Mutational analysis of a minibinder against an SH3 domain-binding glutamic acid-rich-like protein

A glycine flanked by serines sits in a surface loop of the SH3 domain-binding glutamic acid-rich-like protein from Acanthomorphata, where the lack of a side chain leaves the backbone open to a partner. This loop and its surroundings form the site for a 72-residue minibinder. All structures here are computed, and each effect comes from comparing modelled interfaces, with nothing measured.

Target sequence: MVIKVYIASSSGSVAVKKHQQEVVGFLEANRISFQEVDITMLEEQRLWMYRNIPQDRQPEKGNPLPPQIFNEDHYCGDYEDFFQSKENNTVFAFLGLSSQTSVKDSES

Starting binder: PSRRELIRDGRKFAQFLFNMFEDEHGRDPTYEEYVEMLENNRAMFDVPDDREFEEFIRETYEEFMREARRRR

The two are predicted to dock like this:
Amino acid sequence: MVIKVYIASSSGSVAVKKHQQEVVGFLEANRISFQEVDITMLEEQRLWMYRNIPQDRQPEKGNPLPPQIFNEDHYCGDYEDFFQSKENNTVFAFLGLSSQTSVKDSES
Amino acid sequence: PSRRELIRDGRKFAQFLFNMFEDEHGRDPTYEEYVEMLENNRAMFDVPDDREFEEFIRETYEEFMREARRRR
Repeated sequence: MVIKVYIASSSGSVAVKKHQQEVVGFLEANRISFQEVDITMLEEQRLWMYRNIPQDRQPEKGNPLPPQIFNEDHYCGDYEDFFQSKENNTVFAFLGLSSQTSVKDSES
Repeated sequence: PSRRELIRDGRKFAQFLFNMFEDEHGRDPTYEEYVEMLENNRAMFDVPDDREFEEFIRETYEEFMREARRRR
């Protein structure tokens, strides 16, 4: 089970930089295993991301903004969805992880 | 981050879009194609003023085209 966080290492947006840091920082603080996928370095991964966000979750105008969060092939959500899951204390469910108190998966 | 850092990173992202177009199409984008790419990714750039954004688009396009011609 691999959480992937799609990010852009070169962003001219304070909001995008901040949102990416908040997601990554939360996962690190809770010792949740994840991979960062840089859409500015890995074109095939960027295209996969666009294709695998459900159509009803796609923006009406423009391209989806990082960060975008997946659990393997399952789309978890964007920053707004992540933020709401924190407000509702449902982050582990949002990530598709067990509700157990352990914050890290020893099996990776 | 500083305004200068944001502009620098925005230019890097714009360069990425320009290069991606070249890789996908085997040619340089036209100015109109480049404008569309940046507009579709407008939120990746903290340039809320339309005139300033238009200038950013024009300046980066000229720079990237000059470099592309040098590589030809």

In the starting model, binder M44 on helix 2 packs against target S11, V16, L65 and P66, and its backbone hydrogen-bonds to that of target G12 and S13. Binder D46, in the following loop, bonds to target G12, S13 and V14. On helix 1, binder D9 forms a salt bridge with target K17, while binder F13 and F16 rest on target T40. All mutations are in the binder, and each mutant is compared with the parent sequence, the best design up to that point.

(1) G10D ranks lower than the parent sequence. The binder's glycine, on helix 1, only grazes target S11 and G12, and with aspartate the complex cannot be modelled confidently. A charged side chain may be hard to accommodate so close to the target loop.

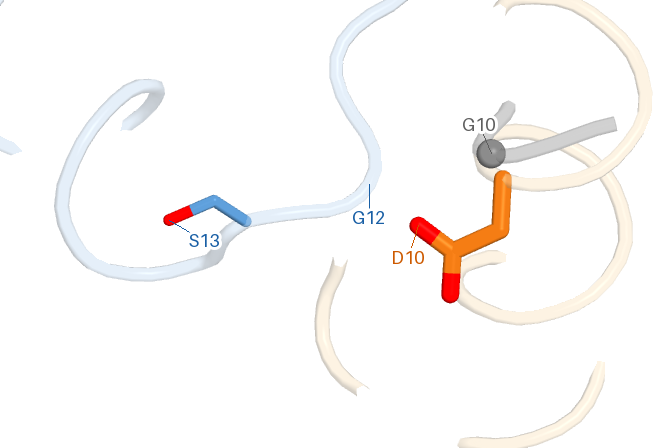
G10D near target G12 and S13, with the old side chain in gray, the new one in orange and target residues in blue. Each close-up shows one of several predicted models, with close polar atoms joined by dashes; the discussion ignores those that don't recur across predictions.

(2) L6M/F16E/M44Y is predicted to weaken binding greatly. In the parent sequence, L6 packs on target V14 and K17, F16 on target T40 and R46, and M44 against the largely hydrophobic patch around target L65. The mutant has no reliable pose, and with three packing residues changed together, the loss cannot be assigned to one.

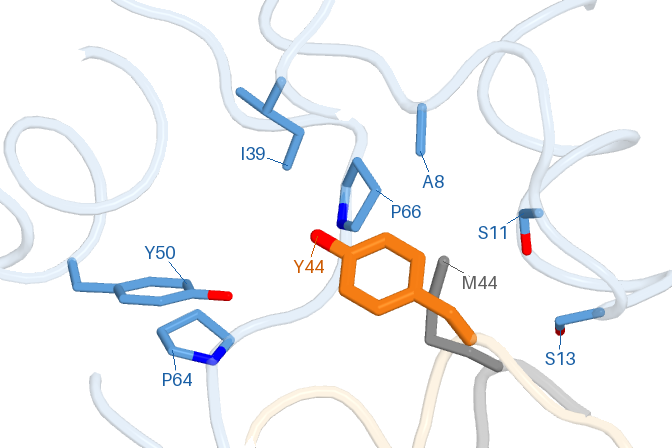
M44Y with target A8, S11, S13, I39, Y50, P64 and P66.

(3) With M44F alone, predicted affinity decreases. Methionine can bend to fit among target S11, V16, L65 and P66, whereas phenylalanine gives no dependable binding pose. Both are hydrophobic, so the shape and rigidity of the ring are the likelier problem.

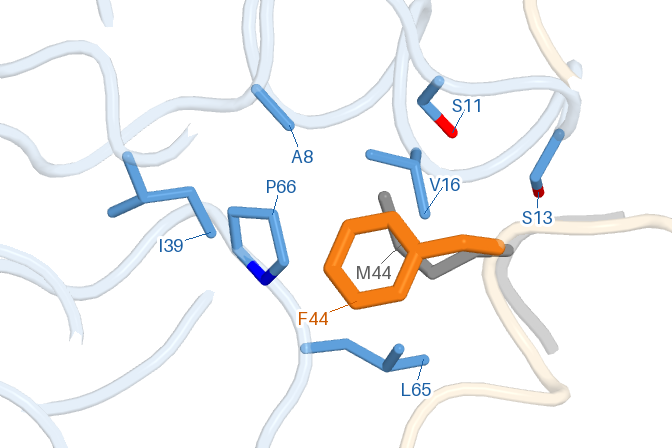
M44F with target A8, S11, S13, V16, I39, L65 and P66.

(4) A43G ranks far higher and is carried forward. The helix 2 alanine packs on target L65, while glycine only brushes target S13, V16 and L65. Elsewhere, binder M20 loses contact with target R46, and binder D23 is no longer close to the like-charged target E43. Removing the methyl group may let the binder settle differently and ease that repulsion, though the contacts do not fully explain so large a gain.

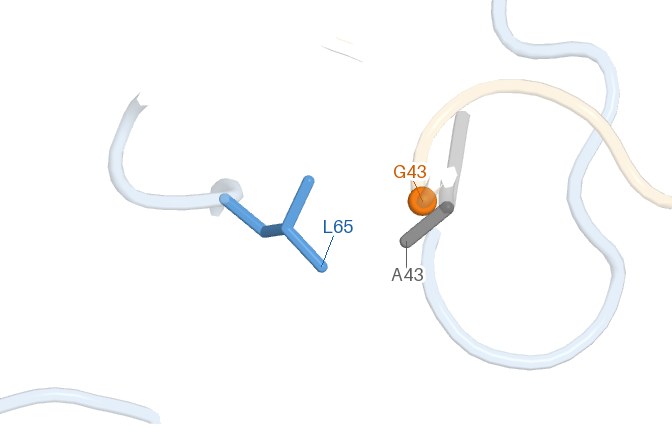
A43G beside target L65.

(5) K12H/F13M/F45L ranks far below the new parent sequence. Before mutation, binder K12 packs on target S10, F13 packs on target T40, and F45 lightly touches target G12 and S13. No trustworthy pose emerges afterwards. Losing two aromatic rings could disturb the interface or the binder's own packing, but the individual effects are unresolved.

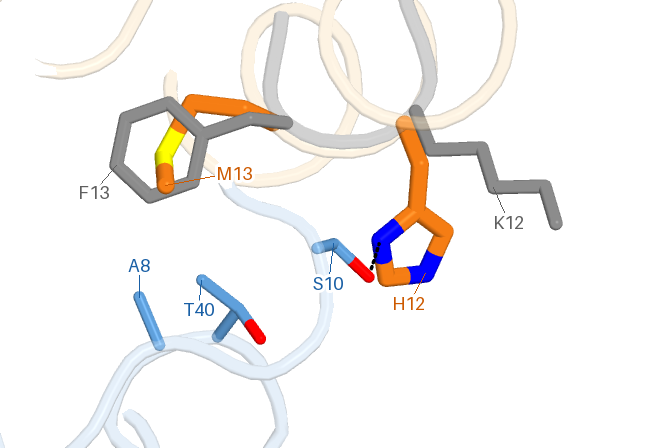
F13M and K12H with target A8, S10 and T40.

(6) M44L sharply decreases predicted affinity. Leucine keeps the backbone bond to target G12 and the packing on target V16, L65 and P66, but loses target S11. Binder D46 also loses its packing on target G12 and its hydrogen bonds to target S13 and the V14 backbone. New contacts, from binder F13 to target S10 and binder F16 to target M41, do not compensate. Together with M44F, this suggests that the long, unbranched methionine fits in a way that lets the adjoining binder loop make its polar contacts.

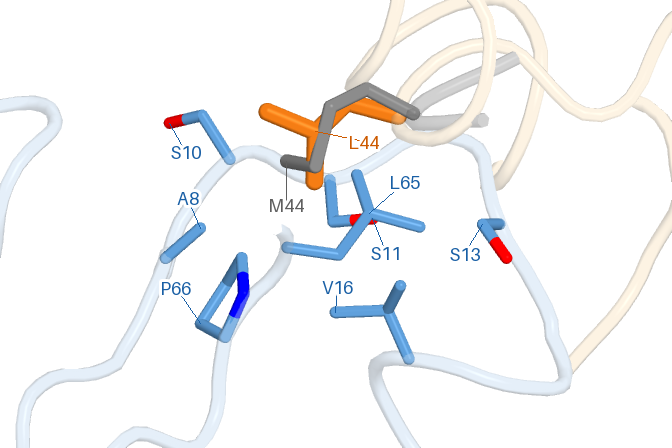
M44L with target A8, S10, S11, S13, V16, L65 and P66.

(7) For P1D/K12R/M44F, binding is predicted to weaken substantially. The binder's first residue gives up its faint contact with target V14 and K17, and R12 only skims target S10, on which lysine packs. F44 retains target L65 and P66 and backbone bonding to the glycine loop, but exchanges target S11 and V16 for A8 and I39. Binder D23 again approaches target E43. The differently seated ring is a plausible contributor, given the result for M44F alone.

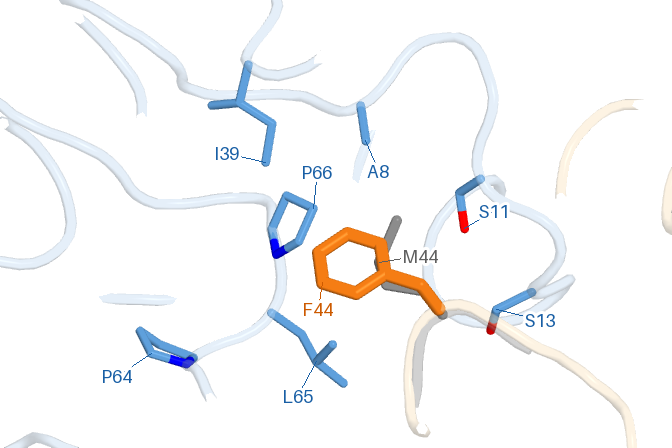
M44F with target A8, S11, S13, I39, P64, L65 and P66.

(8) F16L/N40L/F45Y ranks much lower. Binder L16 still packs on target T40 but no longer reaches target R46, whose long side chain is a good partner for an aromatic ring. Binder L40 preserves the packing on target G62 and the backbone bond to target N63, and Y45 remains marginal to the interface. The lost arginine contact is the visible change, although the other mutations may also matter.

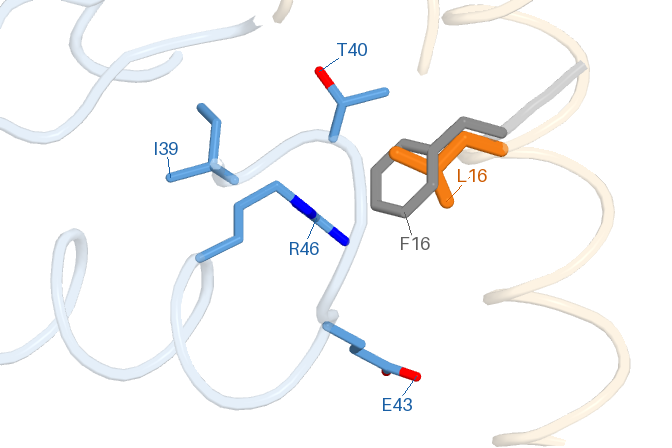
F16L with target I39, T40, E43 and R46.

(9) Predicted affinity falls steeply with K12R/F13L/F16L. Binder R12 packs on target S10 as lysine does, but L13 shifts from target T40 to S10, and L16 loses target R46 and only grazes S10 and T40. Binder M44 trades its packing on target S11 for a backbone hydrogen bond. The two leucines appear too short to cover the surface that the phenylalanines occupy.

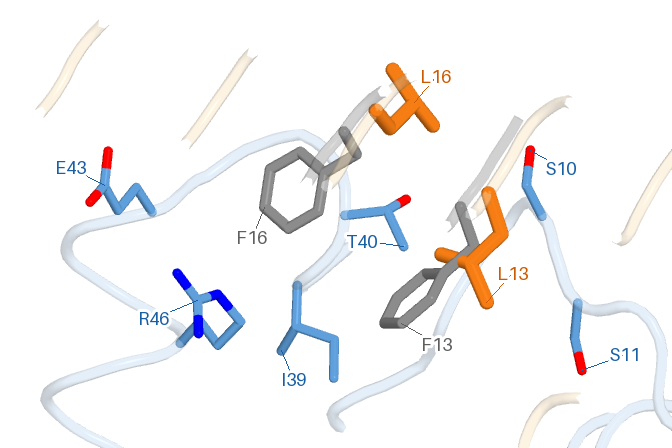
F16L and F13L with target S10, S11, I39, T40, E43 and R46.

(10) N40D ranks about level with the parent sequence and is not retained. Both asparagine and aspartate at this helix 2 position pack on target G62 and form a backbone hydrogen bond with target N63. That bond does not involve the side chain, which may explain why a charged residue of similar size changes little.

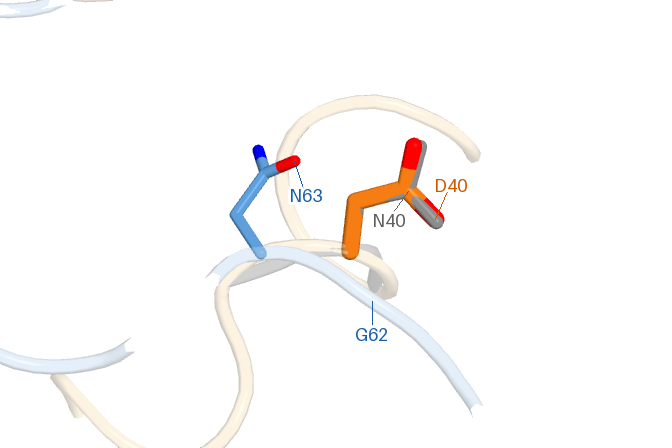
N40D beside target G62 and N63.

(11) D9L/M44Y/D46E is predicted to weaken binding severely. Leucine cannot form the salt bridge that binder D9 makes with target K17, tyrosine puts a ring in place of the flexible M44, and glutamate lengthens the side chain that lies against target G12 and S13. Any of these could be costly, and the pose is too uncertain to distinguish them.

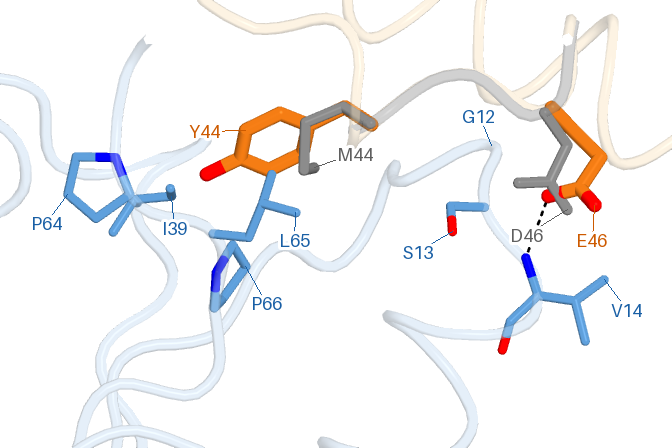
M44Y and D46E with target G12, S13, V14, I39, P64, L65 and P66.

(12) D9N/K12F/F16L ranks far lower. Asparagine removes the charge facing target K17, phenylalanine brings a bulky ring to the polar target S10, and leucine shortens the side chain that spans target T40 and R46. Without a credible pose, the value of the salt bridge cannot be separated from the other changes.

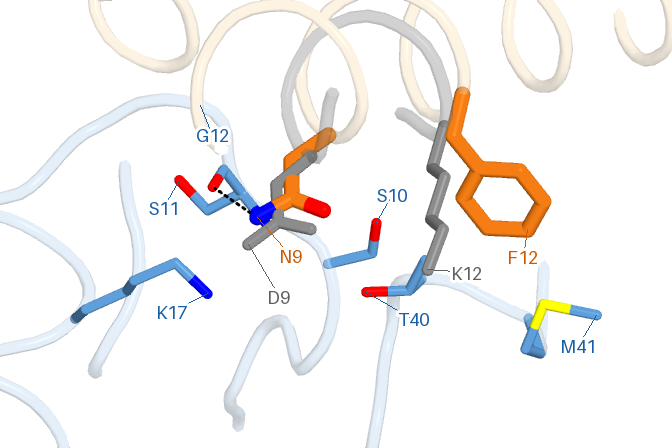
D9N and K12F with target S10, S11, G12, K17, T40 and M41.

(13) F45P brings a large decrease in predicted affinity. Binder F45 has only slight contact with target G12 and S13, yet the mutant cannot be placed with confidence. Proline lacks an amide hydrogen and restricts the backbone, so it may distort the end of helix 2 between binder M44 and D46, both of which bond to the target loop.

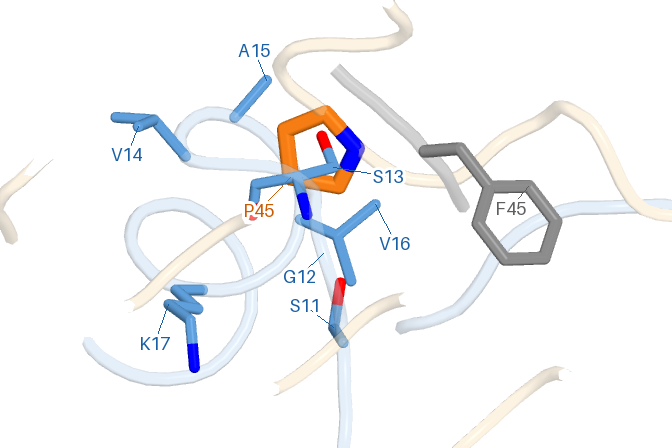
F45P laid onto the pose of the parent sequence, with target S11, G12, S13, V14, A15, V16 and K17.

(14) F13W ranks well below the parent sequence, by a wide margin. Tryptophan keeps the packing on target T40 and extends to target I39 and R46, so lost contact does not explain the result. The larger ring may crowd helix 1 against the target, and a wider footprint need not mean a better fit.

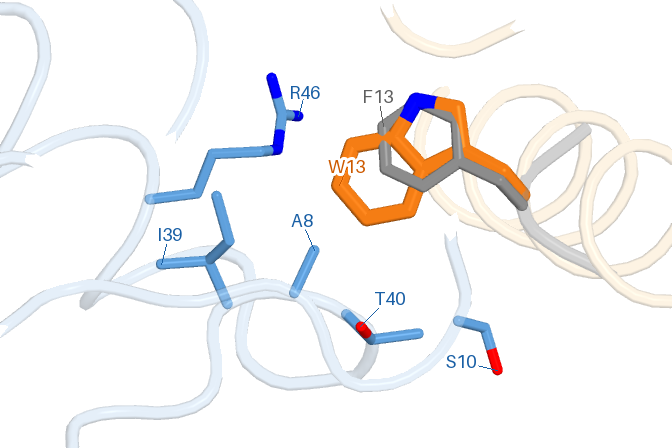
F13W with target A8, S10, I39, T40 and R46.

(15) N41D is predicted to strengthen binding and joins A43G in the parent sequence. Asparagine on helix 2 hydrogen-bonds to target N63, and aspartate keeps this bond while also packing against the same residue. A carboxylate is a strong hydrogen-bond acceptor and may hold the target's asparagine more closely.

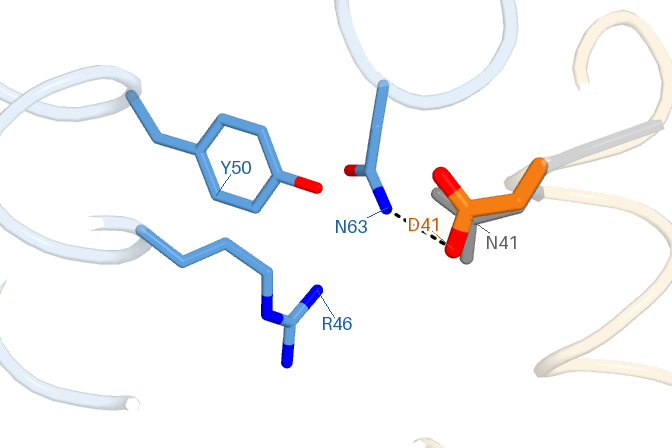
N41D with target R46, Y50 and N63.

(16) With G10A/K12R/P48L, predicted affinity increases, and all three mutations are kept. Binder A10 grazes target S11 and G12 as glycine does, R12 touches target S10 more lightly than lysine, and position 48 has no consistent target contact in either form. Binder V47, however, now packs on target G12 and forms a backbone hydrogen bond with it. In exchange, binder P1 loses its packing on target V14, M44 its backbone bond to target S13, and D46 its bond to the target V14 backbone. Alanine may stabilize helix 1, and removing proline may free the loop around V47, but no mutation can be credited alone.

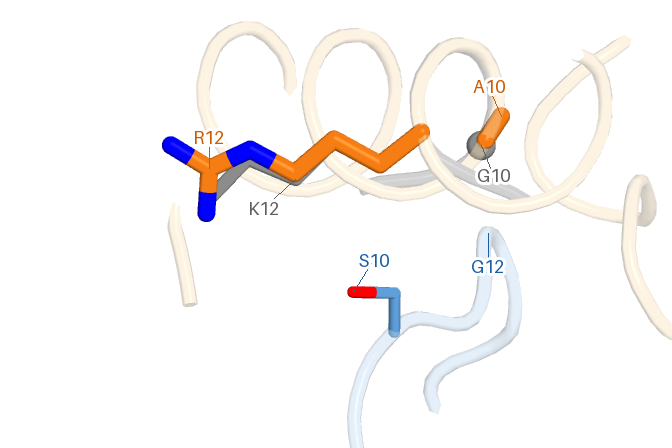
G10A and K12R near target S10 and G12.

The best design is therefore G10A/K12R/N41D/A43G/P48L, which ranks far higher than the starting binder and has a confidently modelled interface.

Final binder: PSRRELIRDARRFAQFLFNMFEDEHGRDPTYEEYVEMLENDRGMFDVLDDREFEEFIRETYEEFMREARRRR

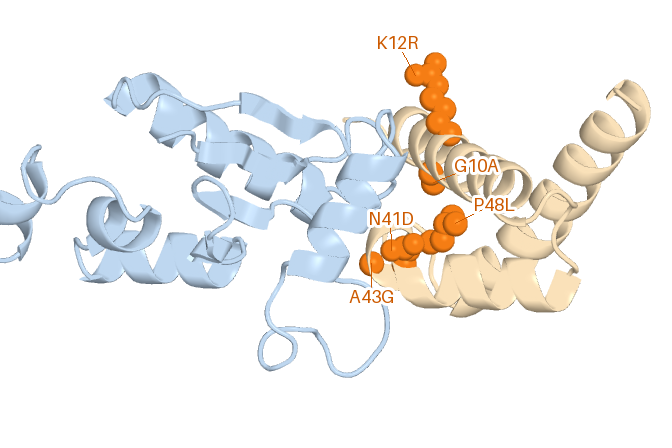
The final complex, with the target in pale blue, the binder in pale orange and the side chains that differ from the start as orange spheres.

The predictions favor a binder organized around target G12, with backbone hydrogen bonds from binder positions 44, 46 and 47 and an aspartate at 46 bonding to target S13. Position 44 calls for methionine, which fits against target S11, V16, L65 and P66; leucine and phenylalanine each rank lower. Glycine is preferred to alanine at 43, and aspartate to asparagine at 41, facing target N63. Position 40 accepts either asparagine or aspartate.

On helix 1, the favored design keeps leucine at 6 against target V14 and K17, aspartate at 9 paired with target K17, and phenylalanines at 13 and 16 over target T40, the latter also reaching R46. Evidence for positions 6, 9 and 16, as for 46, comes only from modelled contacts and combined mutations. Position 10 suits a small, uncharged residue. The predictions argue against aspartate at 10, tryptophan at 13, aromatic or branched replacements at 44, and proline at 45, where it may disturb the backbone that meets the target's glycine loop.